# An antibody Fv against a Hydrogenibacillus forespore shell protein

A glutamate stood in a short loop between two strands of the target, a forespore shell protein from Hydrogenibacillus, and both chains of the starting antibody Fv converged on it. All structures and outcomes described here were computed predictions, and none came from an assay.

Target sequence: MTMAETKPRHEVGLVDRKALAISGVVRIERFDRERFVLETDGGPLVITGAQLELKNFDVEAGEVAIEGRIDALQYVEAPDGRTKGWLGKLFR

Starting Fv: VH: QVQLLESGGKLVKPGGSLRLSCAASGFTFSNSHMIWIRQAPGKGLEWISYIDNRGSRIIYADSLMGRFTISRDNAKNSLYLQMNSLRTEDTAVYYCARRLIPFIQIKYGELGPIHWGQGTLVTVSS VL: DIVMTQSPLSLPVTPGEPASISCRSSQSSSDSSIGIALEWYLQKPGQSPQLLIYLISNRASGVPDRFSGSGSGTDFTLKISRVEAEDAGVYYCMQKYETPSTFGGGTKVEIK

In silico complex, binder last:
């Protein structure tokens, strides 16, 4: 079976504001200890916090696990006509 | 204890077909992504196919050229690999492997786990 | 596909001495965070592979602290501070940052 009957979901799970699991991740544009910038099937997503660490990245599953103090999750709408990679440049 | 047991490997002529099975026990199978990996005799490891825990995302290595089909039956705790149009270069030990979904890994403090089966030998020869 | 190149292909080691294994990816990435999705495996003689290191530098459960991983960009290293007899086998790196995941060609560690 080369194609499943339903597309994978973009889901976000947050435990104790410290552990964050995200599915439907297309790529990690960039990250550091204060911010993760992700392209997801639900759109571009910025995660902000402190002492953020990448704990898992599974490219086949499109999944990311992050630990640290999670302060915000914000979806960002790309301007019309934007090319790949613009999101990481925006948050310099 | 996590256990994965592959079966179905045997001698097959080129052009033939074969179905491999991987029986899982000791964990909640539907919480795991599953992978097939093969190793030709005396050679290195080759990732060949992936299926997510729900069966909704499936990926194959391009080298398979559409000849293999991965599937799973969560009610039977089983993973399968249907292999068609077999070639001599498909001769290998085939391993199944599993990874927990990240939410379960984070919730229970288990990071980076992958578990491998013992392997089953497929020989493709005239 | 990303090609992972390991060196050396064979590494004879005296027990108690350090060992170092290199893995290099064919894809150059300016985002070092993506390169973090690198794993190391050991396949002991007659056994299936076992995970040693994930995310470049994190030891898997039960892996002794004589094993360490490092690297960034395209260059990654597995080090064994003092090789023991049970460390013999073939070591593989694997990248998970671009589909399809790919393994290095392997480094055979032999005890002299």
């Amino acid at each position: 079976m080369t194609m499943a009957e339903t597309k994978p979901r973009h889901e976000v799970g947050l435990v104790d504001r410290k552990a964050l699991a995200i599915s439907g991740v297309v790529r990690i544009e960039r990250f550091d200890r204060e911010r993760f910038v992700l392209e997801t099937d639900g759109g571009p997503l910025v995660i902000t916090g402190a002492q953020l660490e990448l704990k898992n990245f599974d490219v086949e599953a499109g999944e990311v696990a992050i630990e640290g103090r999670i302060d915000a999750l914000q979806y960002v709408e790309a301007p019309d006509g934007r090319t790949k990679g613009w999101l990481g440049k925006l948050f310099r | 204890q996590v256990q994965l047991l592959e079966s179905g490997g045997k001698l097959v002529k080129p052009g033939g077909s074969l179905r491999l099975s991987c029986a899982a026990s000791g964990f909640t199978f539907s919480n795991s992504h599953m992978i097939w990996i093969r190793q030709a005799p005396g050679k290195g490891l080759e990732w060949i196919s992936y299926i997510d825990n729900r069966g909704s995302r499936i990926i194959y290595a391009d080298s398979l050229m559409g000849r293999f089909t991965i599937s799973r039956d969560n009610a039977k705790n089983s993973l399968y690999l249907q292999m068609n149009s077999l070639r001599t270069e498909d001769t290998a030990v085939y391993y199944c492997a599993r990874r927990l979904i990240p939410f379960i890994q984070i919730k229970y403090g288990e990071l980076g786990p992958i578990h491998w089966g013992q392997g089953t030998l497929v020989t493709v020869s005239s | 596909d990303i090609v992972m190149t390991q060196s050396p292909l064979s590494l004879p080691v005296t027990p108690g001495e350090p060992a170092s294994i290199s893995c290099r990816s064919s894809q150059s990435s300016s985002d070092s965070s993506i390169g973090i999705a690198l794993e190391w495996y050991l396949q002991k003689p007659g056994q299936s592979p076992q995970l040693l290191i994930y995310l470049i530098s994190n030891r898997a459960s039960g892996v002794p602290d004589r094993f360490s991983g490092s690297g960034s960009g395209t260059d990654f290293t597995l080090k064994i501070s003092r090789v023991e007899a049970e460390d013999a086998g073939v070591y593989y790196c694997m990248q998970k940052y671009e589909t399809p995941s790919t393994f290095g060609g392997g480094t055979k560690v032999e005890i002299k």

Residues are numbered sequentially along each chain rather than by an antibody scheme. The glutamate was target Glu60. Heavy Trp47, Tyr50 and Ile59 lay against it, heavy Arg57 hydrogen-bonded to its backbone, and light Ser101 hydrogen-bonded to it as well. Nearby, heavy His33 made a hydrogen bond to target Glu63. CDR-H3 covered the strands around target Ala21, while the light chain reached target Ile28, Leu54, Lys55 and Phe57. Each mutant was built on the running best and compared with it.

## The light-chain loops L1 and L3

Light I36S/E98D ranked lower than the starting design. Light Ile36 in CDR-L1 had only brushed target Leu54, and light Glu98 in CDR-L3 had been just as loosely placed beside target Val59. The mutant could not be positioned reliably on the target, so its contacts were unknown. Serine may have given up useful hydrophobic surface near Leu54, but the two swaps could not be separated.

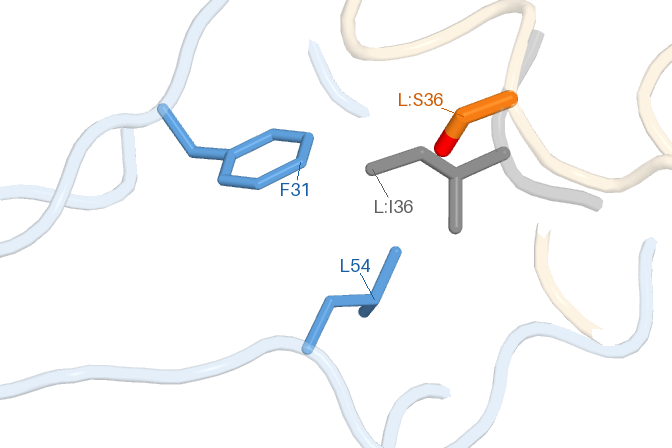
Light I36S beside target Phe31 and Leu54, with the old side chain in gray, the new one in orange and the target's residues in blue. In every panel, a dashed line is a polar contact in that particular model; the text follows the consensus of the predictions, so the two can differ.

Light S33V/S101G was predicted to impair binding. Light Ser33 had made marginal contact with target Arg30 and Phe31, whereas light Ser101 had hydrogen-bonded to target Glu60 through both backbone and side chain. Again no dependable pose emerged. Glycine has no hydroxyl to offer a carboxylate, which made it a plausible cause, although the valine could also have contributed.

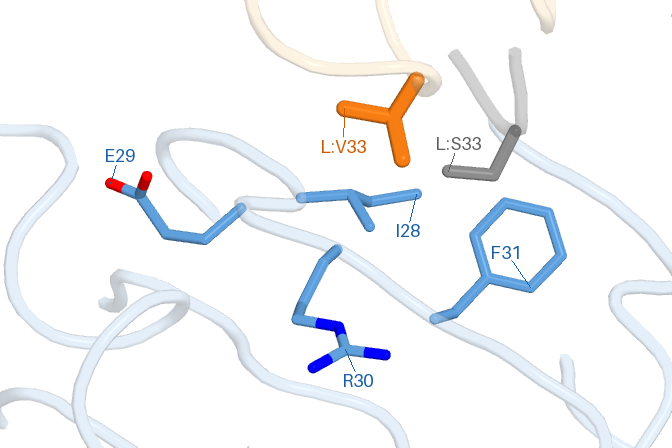
Light S33V near target Ile28, Glu29, Arg30 and Phe31.

With light T99W, predicted binding was reduced. Light Thr99 in CDR-L3 had sat at the edge of target Val59 and Glu60. The tryptophan mutant's placement was uncertain; one reading was that an indole was too large for a position so close to the enclosed Glu60 loop.

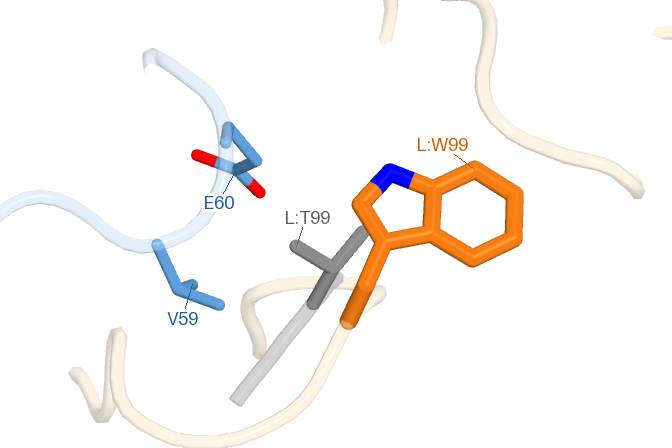
Light T99W next to target Val59 and Glu60.

Light S33W/E98W was predicted to be tolerated, ranking about level with the starting design, which remained the running best. The original residues had only grazed the target, light Ser33 at Arg30 and Phe31 and light Glu98 at Val59. The model did not settle on a trustworthy pose, so it could not show whether either tryptophan found a partner.

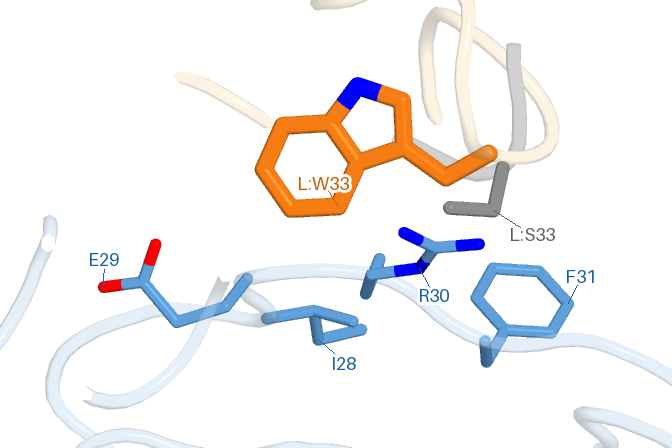
Light S33W alongside target Ile28, Glu29, Arg30 and Phe31.

## The strands under CDR-H3 and the light chain

Heavy P102V was predicted to improve binding and became the running best. Heavy Pro102 in CDR-H3 had rested against target Glu63. Valine kept that contact, extended to target Ala21, Asn56 and Ala65, and made a backbone hydrogen bond to Glu63. Elsewhere, heavy Arg54 came into contact with target Arg9. Proline lacks the amide hydrogen that other residues can donate, so valine probably helped both by freeing the backbone to bond and by fitting a compact hydrophobic side chain over the two alanines.

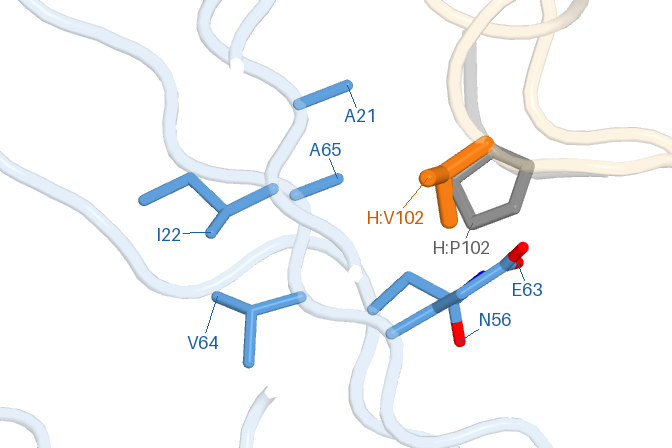
Heavy P102V with target Ala21, Asn56, Glu63, Val64 and Ala65.

Light I34L/K96R was expected to enhance affinity, and both swaps were carried forward. In CDR-L1, light Ile34 had touched target Ile28 and Phe31, and leucine retained only Ile28. In CDR-L3, light Lys96 had made a main-chain hydrogen bond with target Val59. Arginine instead hydrogen-bonded to the backbone of target Phe57 and lay against target Asp58, forming a salt bridge with it. A guanidinium group can serve a carboxylate and a carbonyl at once, which offered the more obvious explanation, but neither swap was tested alone.

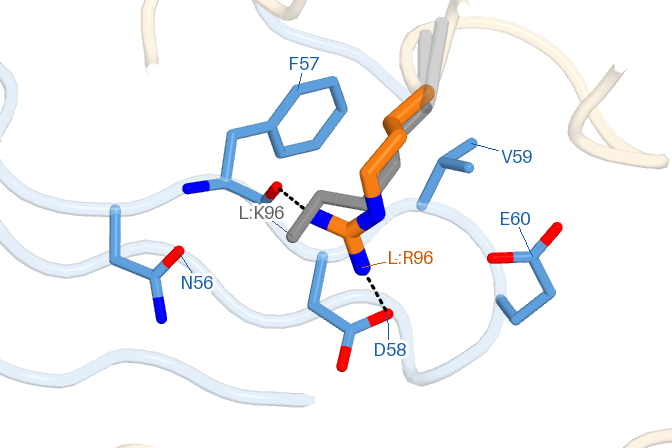
Light K96R along target Asn56, Phe57, Asp58, Val59 and Glu60.

Heavy I101T/light S33Y ranked higher and took over as the running best. Heavy position 101 stayed at the fringe of target Glu63 with either side chain. Light Ser33, which now only skimmed target Glu29, became a tyrosine nestled against target Ile28 and Phe31. Heavy Arg57 also gained contact with target Glu60, and heavy Val102 with target Val64. An aromatic ring suited that hydrophobic patch, yet the credit belonged to the pair. The earlier mutants with valine or tryptophan at light 33 had brought no gain, though each carried a different second swap.

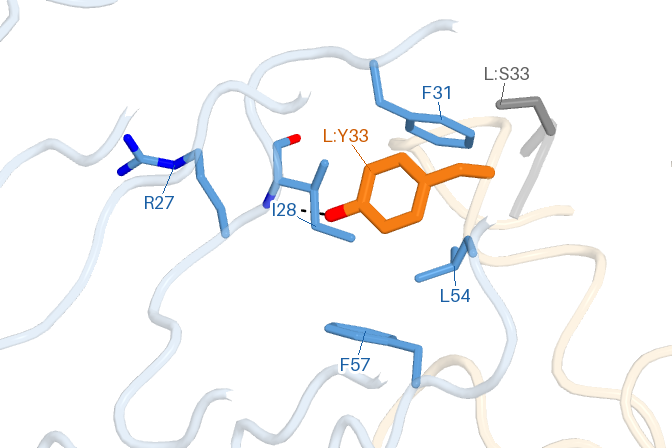
Light S33Y near target Ile28, Phe31, Leu54 and Phe57, with the old binder laid onto the new pose.

The single swap heavy L111F was predicted to be advantageous and was kept. Heavy Leu111 in CDR-H3 had leaned on target Lys55. Phenylalanine held that contact and also reached target Ala65 and Glu67, while heavy Arg57 lost its side-by-side contact with target Glu60. The broader ring seemed to span neighboring strands, where the aliphatic portions of lysine and glutamate can provide a nonpolar surface despite their charged tips.

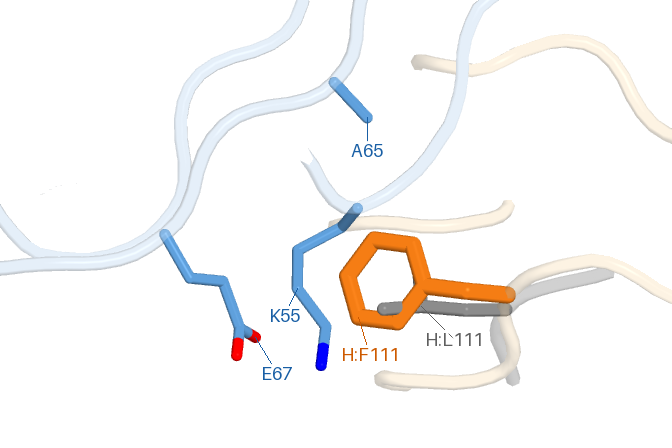
Heavy L111F against target Lys55, Ala65 and Glu67.

## Around target Glu60 and Glu63

Heavy R57M/V102R ranked far lower than the running best. Heavy Arg57 in CDR-H2 had hydrogen-bonded to the backbone of target Glu60. Heavy Val102 had fitted among target Ala21, Glu63, Val64 and Ala65, with its backbone bond to Glu63. The mutant had no reliable pose. Methionine could not replace the arginine side chain as a donor, and a long, charged arginine may have fitted poorly in the space valine had occupied. Either swap, or both, could have been responsible.

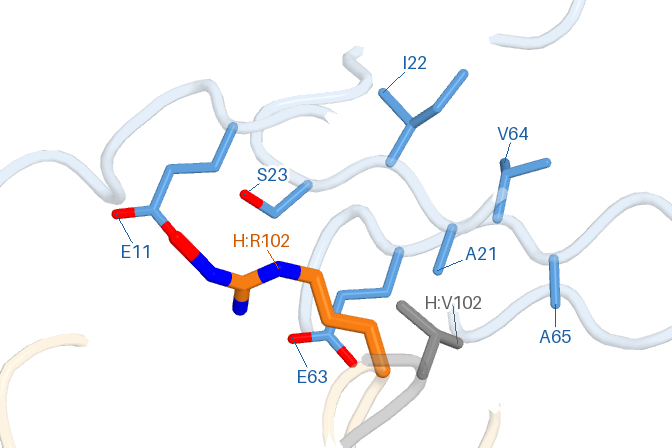
Heavy V102R among target Ala21, Glu63, Val64, Ala65 and their neighbors.

Light S101P was expected to reduce affinity. Light Ser101 had hydrogen-bonded to target Glu60, and proline merely rested against it. Heavy Arg99 gained a salt bridge to Glu60, and light Tyr33 made contact with target Ile28 and bonded to its backbone, but these additions did not make up the difference. Proline removed both the hydroxyl and the backbone amide hydrogen. Together with the earlier glycine-containing mutant, this suggested that Glu60 favored the serine's hydrogen bonding.

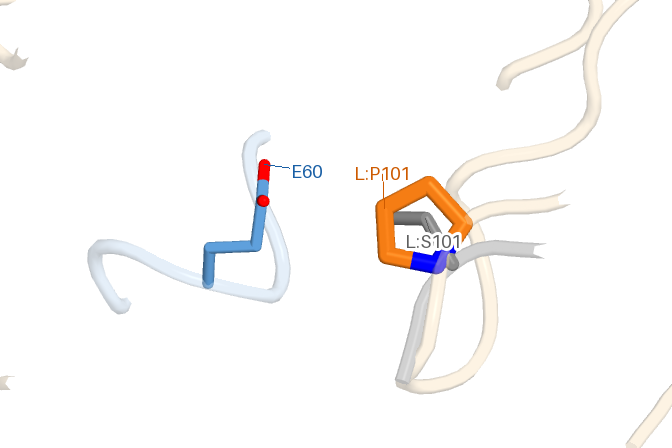
Light S101P beside target Glu60.

Heavy Y50I was predicted to be severely damaging. Heavy Tyr50 in CDR-H2 had lain along target Glu60 and Ala61 and hydrogen-bonded to the backbone of Ala61. With isoleucine, the Fv's position on the target became uncertain. The swap took away a flat ring and a hydroxyl together, so the loop probably depended on more than hydrophobic bulk here.

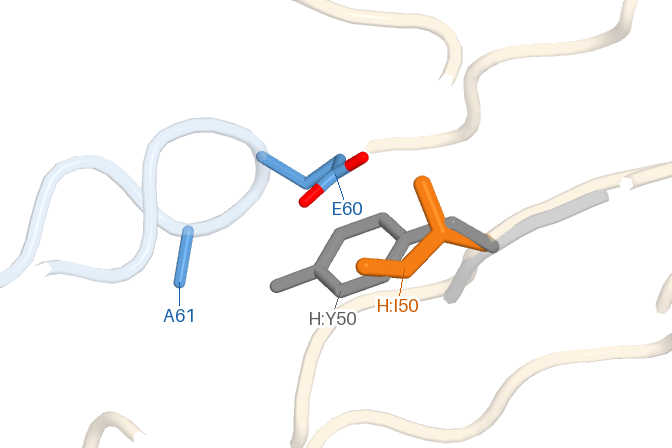
Heavy Y50I at target Glu60 and Ala61, with the mutant laid onto the earlier design's pose.

## CDR-H3 across the target's sheet

Predicted binding was reduced by heavy F103V. Heavy Phe103 had spread over two strands, covering target Glu11, Val12 and Gly13 on one and Ala21, Ile22 and Ser23 on the other. Valine kept only a faint contact with Ala21. New contacts from heavy Arg57 to target Glu60 and from heavy Ile106 to target Ala65 did not compensate. The small side chains of Gly13, Ala21 and Ser23 apparently left a shallow hollow that a ring could fill and valine could not.

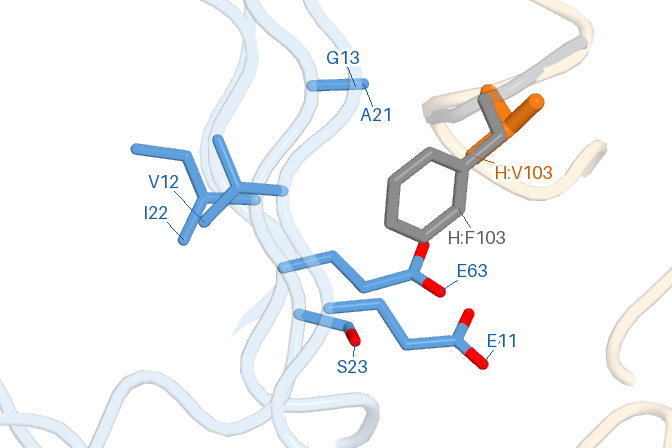
Heavy F103V over target Glu11, Val12, Gly13, Ala21, Ile22 and Ser23.

Heavy G112L left predicted binding essentially unchanged and was not kept. Heavy Gly112 had been on the margin of target Asn56, and leucine made no consistent contact with the target. Heavy Arg54 gained a salt bridge to target Glu11, and light Ser101 a backbone hydrogen bond to target Glu60, without a net benefit. The added side chain seemed to fall outside the interface.

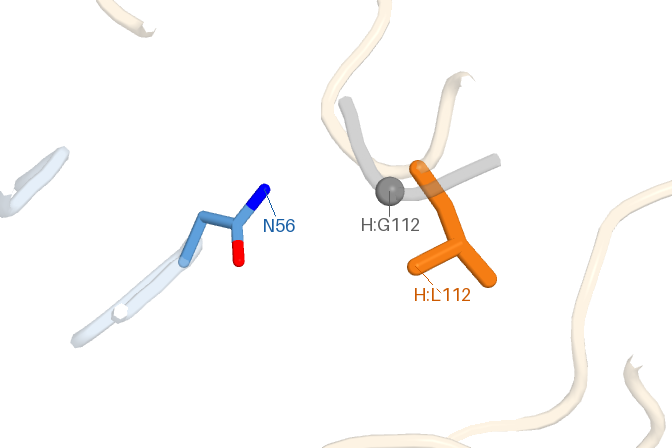
Heavy G112L near target Asn56.

Heavy I106F was expected to reduce affinity sharply. Heavy Ile106 had sat against target Val15, Ala19, Leu20 and Ala21. Phenylalanine exchanged Val15 for target Ala65, and the pose shifted. Heavy Val102 lost target Val64, heavy Gln105 lost its hydrogen bond to target Asn56, and heavy Phe111 lost target Lys55. In the new pose, heavy Arg54 formed a salt bridge with target Glu11, and heavy Arg57 reached target Ala61 and the backbone of Val59. The ring was probably too bulky for this spot and displaced the rest of CDR-H3.

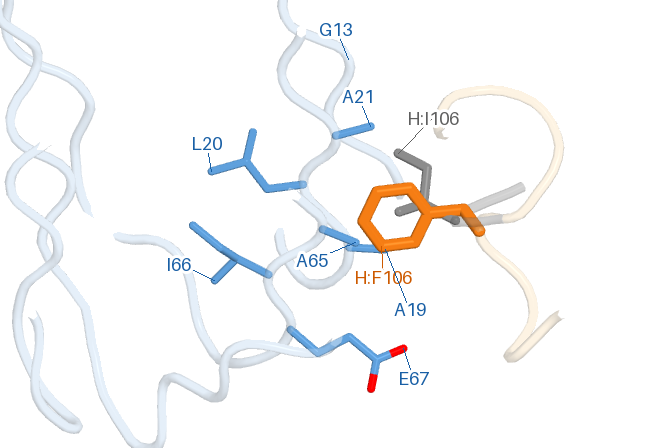
Heavy I106F by target Ala19, Leu20, Ala21 and Ala65.

Heavy F103T/light D31F ranked lower. Like valine before it, threonine abandoned the broad footprint of heavy Phe103 and scarcely reached target Ala21. Light Asp31 had been close to the like charge of target Glu29, and phenylalanine removed that pairing and settled against Glu29 and Arg30. Heavy Ile106 gained target Ala65, and light Ser101 a backbone bond to target Glu60. Given the valine result, losing the ring at heavy 103 was the likely cost, and any benefit from the light swap remained unknown.

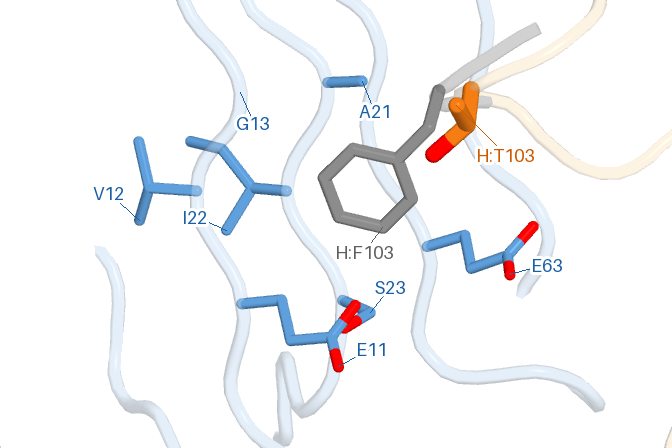
Heavy F103T above target Glu11, Val12, Gly13, Ala21, Ile22 and Ser23.

Heavy V102P, a return to the starting residue, was predicted to impair binding greatly. Proline still touched target Ala21 and Glu63 but gave up Val64, Ala65 and the backbone hydrogen bond to Glu63. Extra contacts with target Glu60 from heavy Arg57 and light Ser101 did not rescue it. This mirrored the forward swap and supported the inference that both valine's shape and its free backbone amide mattered.

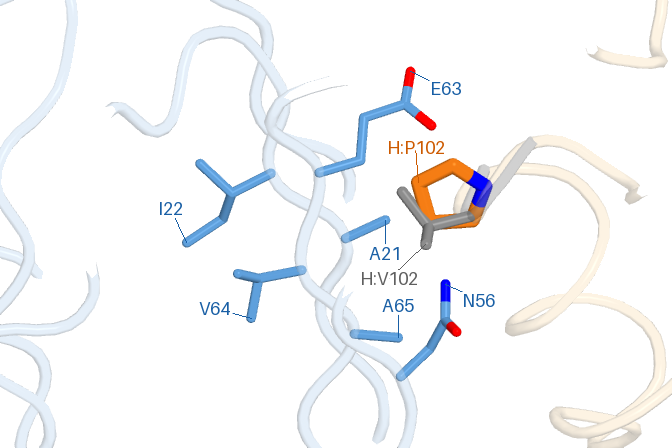
Heavy V102P with target Ala21, Glu63, Val64 and Ala65.

With heavy Q105E, predicted binding was improved, and the mutant became the running best. Glutamine and glutamate both hydrogen-bonded to target Asn56. Elsewhere, heavy Arg54 gained the salt bridge to target Glu11, heavy Arg57 closed on target Glu60, and light Arg96 on target Asp58. A carboxylate may have accepted the asparagine's hydrogen bond more strongly, but the contacts did not clearly explain the gain, since the same heavy-chain additions had appeared in mutants that fared no better.

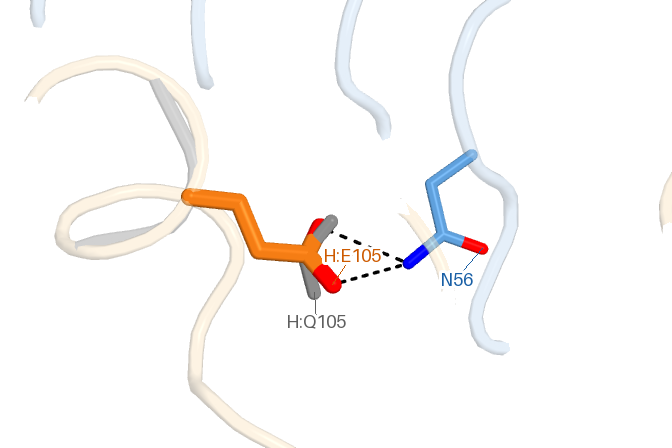
Heavy Q105E facing target Asn56.

## CDR-L1 beside target Phe57

Light A37L was predicted to be tolerated, with no clear gain, and the running best stayed as it was. Light Ala37 had been in slight contact with target Phe57, and leucine pressed against it more fully. Light Tyr33 gained Phe57 and a bond to the backbone of target Ile28, and heavy Ser56 reached target Thr6. In return, light Tyr33 lost target Arg30, light Arg96 its close packing with target Asp58, and light Thr99 its contact with target Val59. The larger side chain appeared to redistribute contacts rather than add to them.

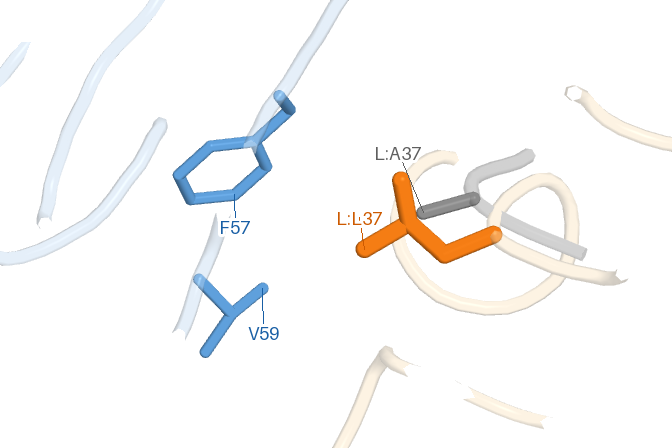
Light A37L next to target Phe57 and Val59.

## The assembled interface

The overall best design carried heavy I101T/P102V/Q105E/L111F and light S33Y/I34L/K96R. It ranked far higher than the starting Fv, and its interface was predicted with confidence.

Final Fv: VH: QVQLLESGGKLVKPGGSLRLSCAASGFTFSNSHMIWIRQAPGKGLEWISYIDNRGSRIIYADSLMGRFTISRDNAKNSLYLQMNSLRTEDTAVYYCARRLTVFIEIKYGEFGPIHWGQGTLVTVSS VL: DIVMTQSPLSLPVTPGEPASISCRSSQSSSDSYLGIALEWYLQKPGQSPQLLIYLISNRASGVPDRFSGSGSGTDFTLKISRVEAEDAGVYYCMQRYETPSTFGGGTKVEIK

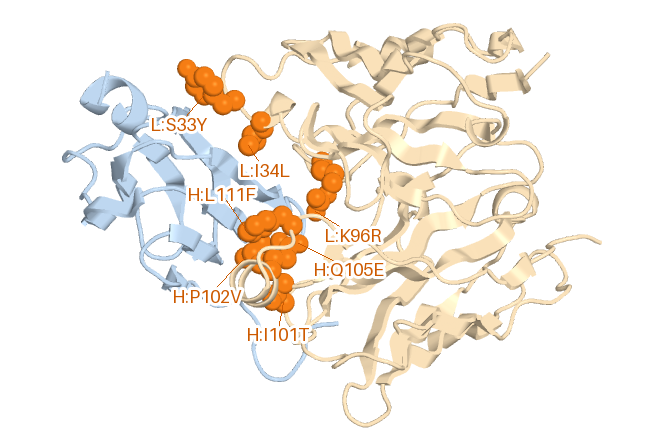
The whole final complex, with the target in pale blue, the binder in pale orange and the side chains that differ from the start as orange spheres.

The predictions favored a binder that surrounded the target's Glu60 loop with both packing and hydrogen bonds. That meant tyrosine at heavy 50 and serine at light 101, supported by heavy Trp47, Arg57 and Ile59, with heavy His33 bonding to target Glu63. On the strands, they favored side chains matched to the available space: valine with a free backbone amide at heavy 102, a phenyl ring at heavy 103 over target Gly13 and Ala21, isoleucine at heavy 106, and phenylalanine at heavy 111 across target Lys55, Ala65 and Glu67. Glutamate was preferred to glutamine at heavy 105, opposite target Asn56. Light Arg96 at target Asp58, and light Tyr33 and Leu34 around target Ile28 and Phe31, belonged to favored mutants, although each arrived with a second swap.

The predictions disfavored proline at heavy 102 or light 101, small side chains at heavy 103, isoleucine in place of heavy Tyr50, and large rings at heavy 106 or light 99. Extra bulk at heavy 112 or light 37 brought no predicted benefit.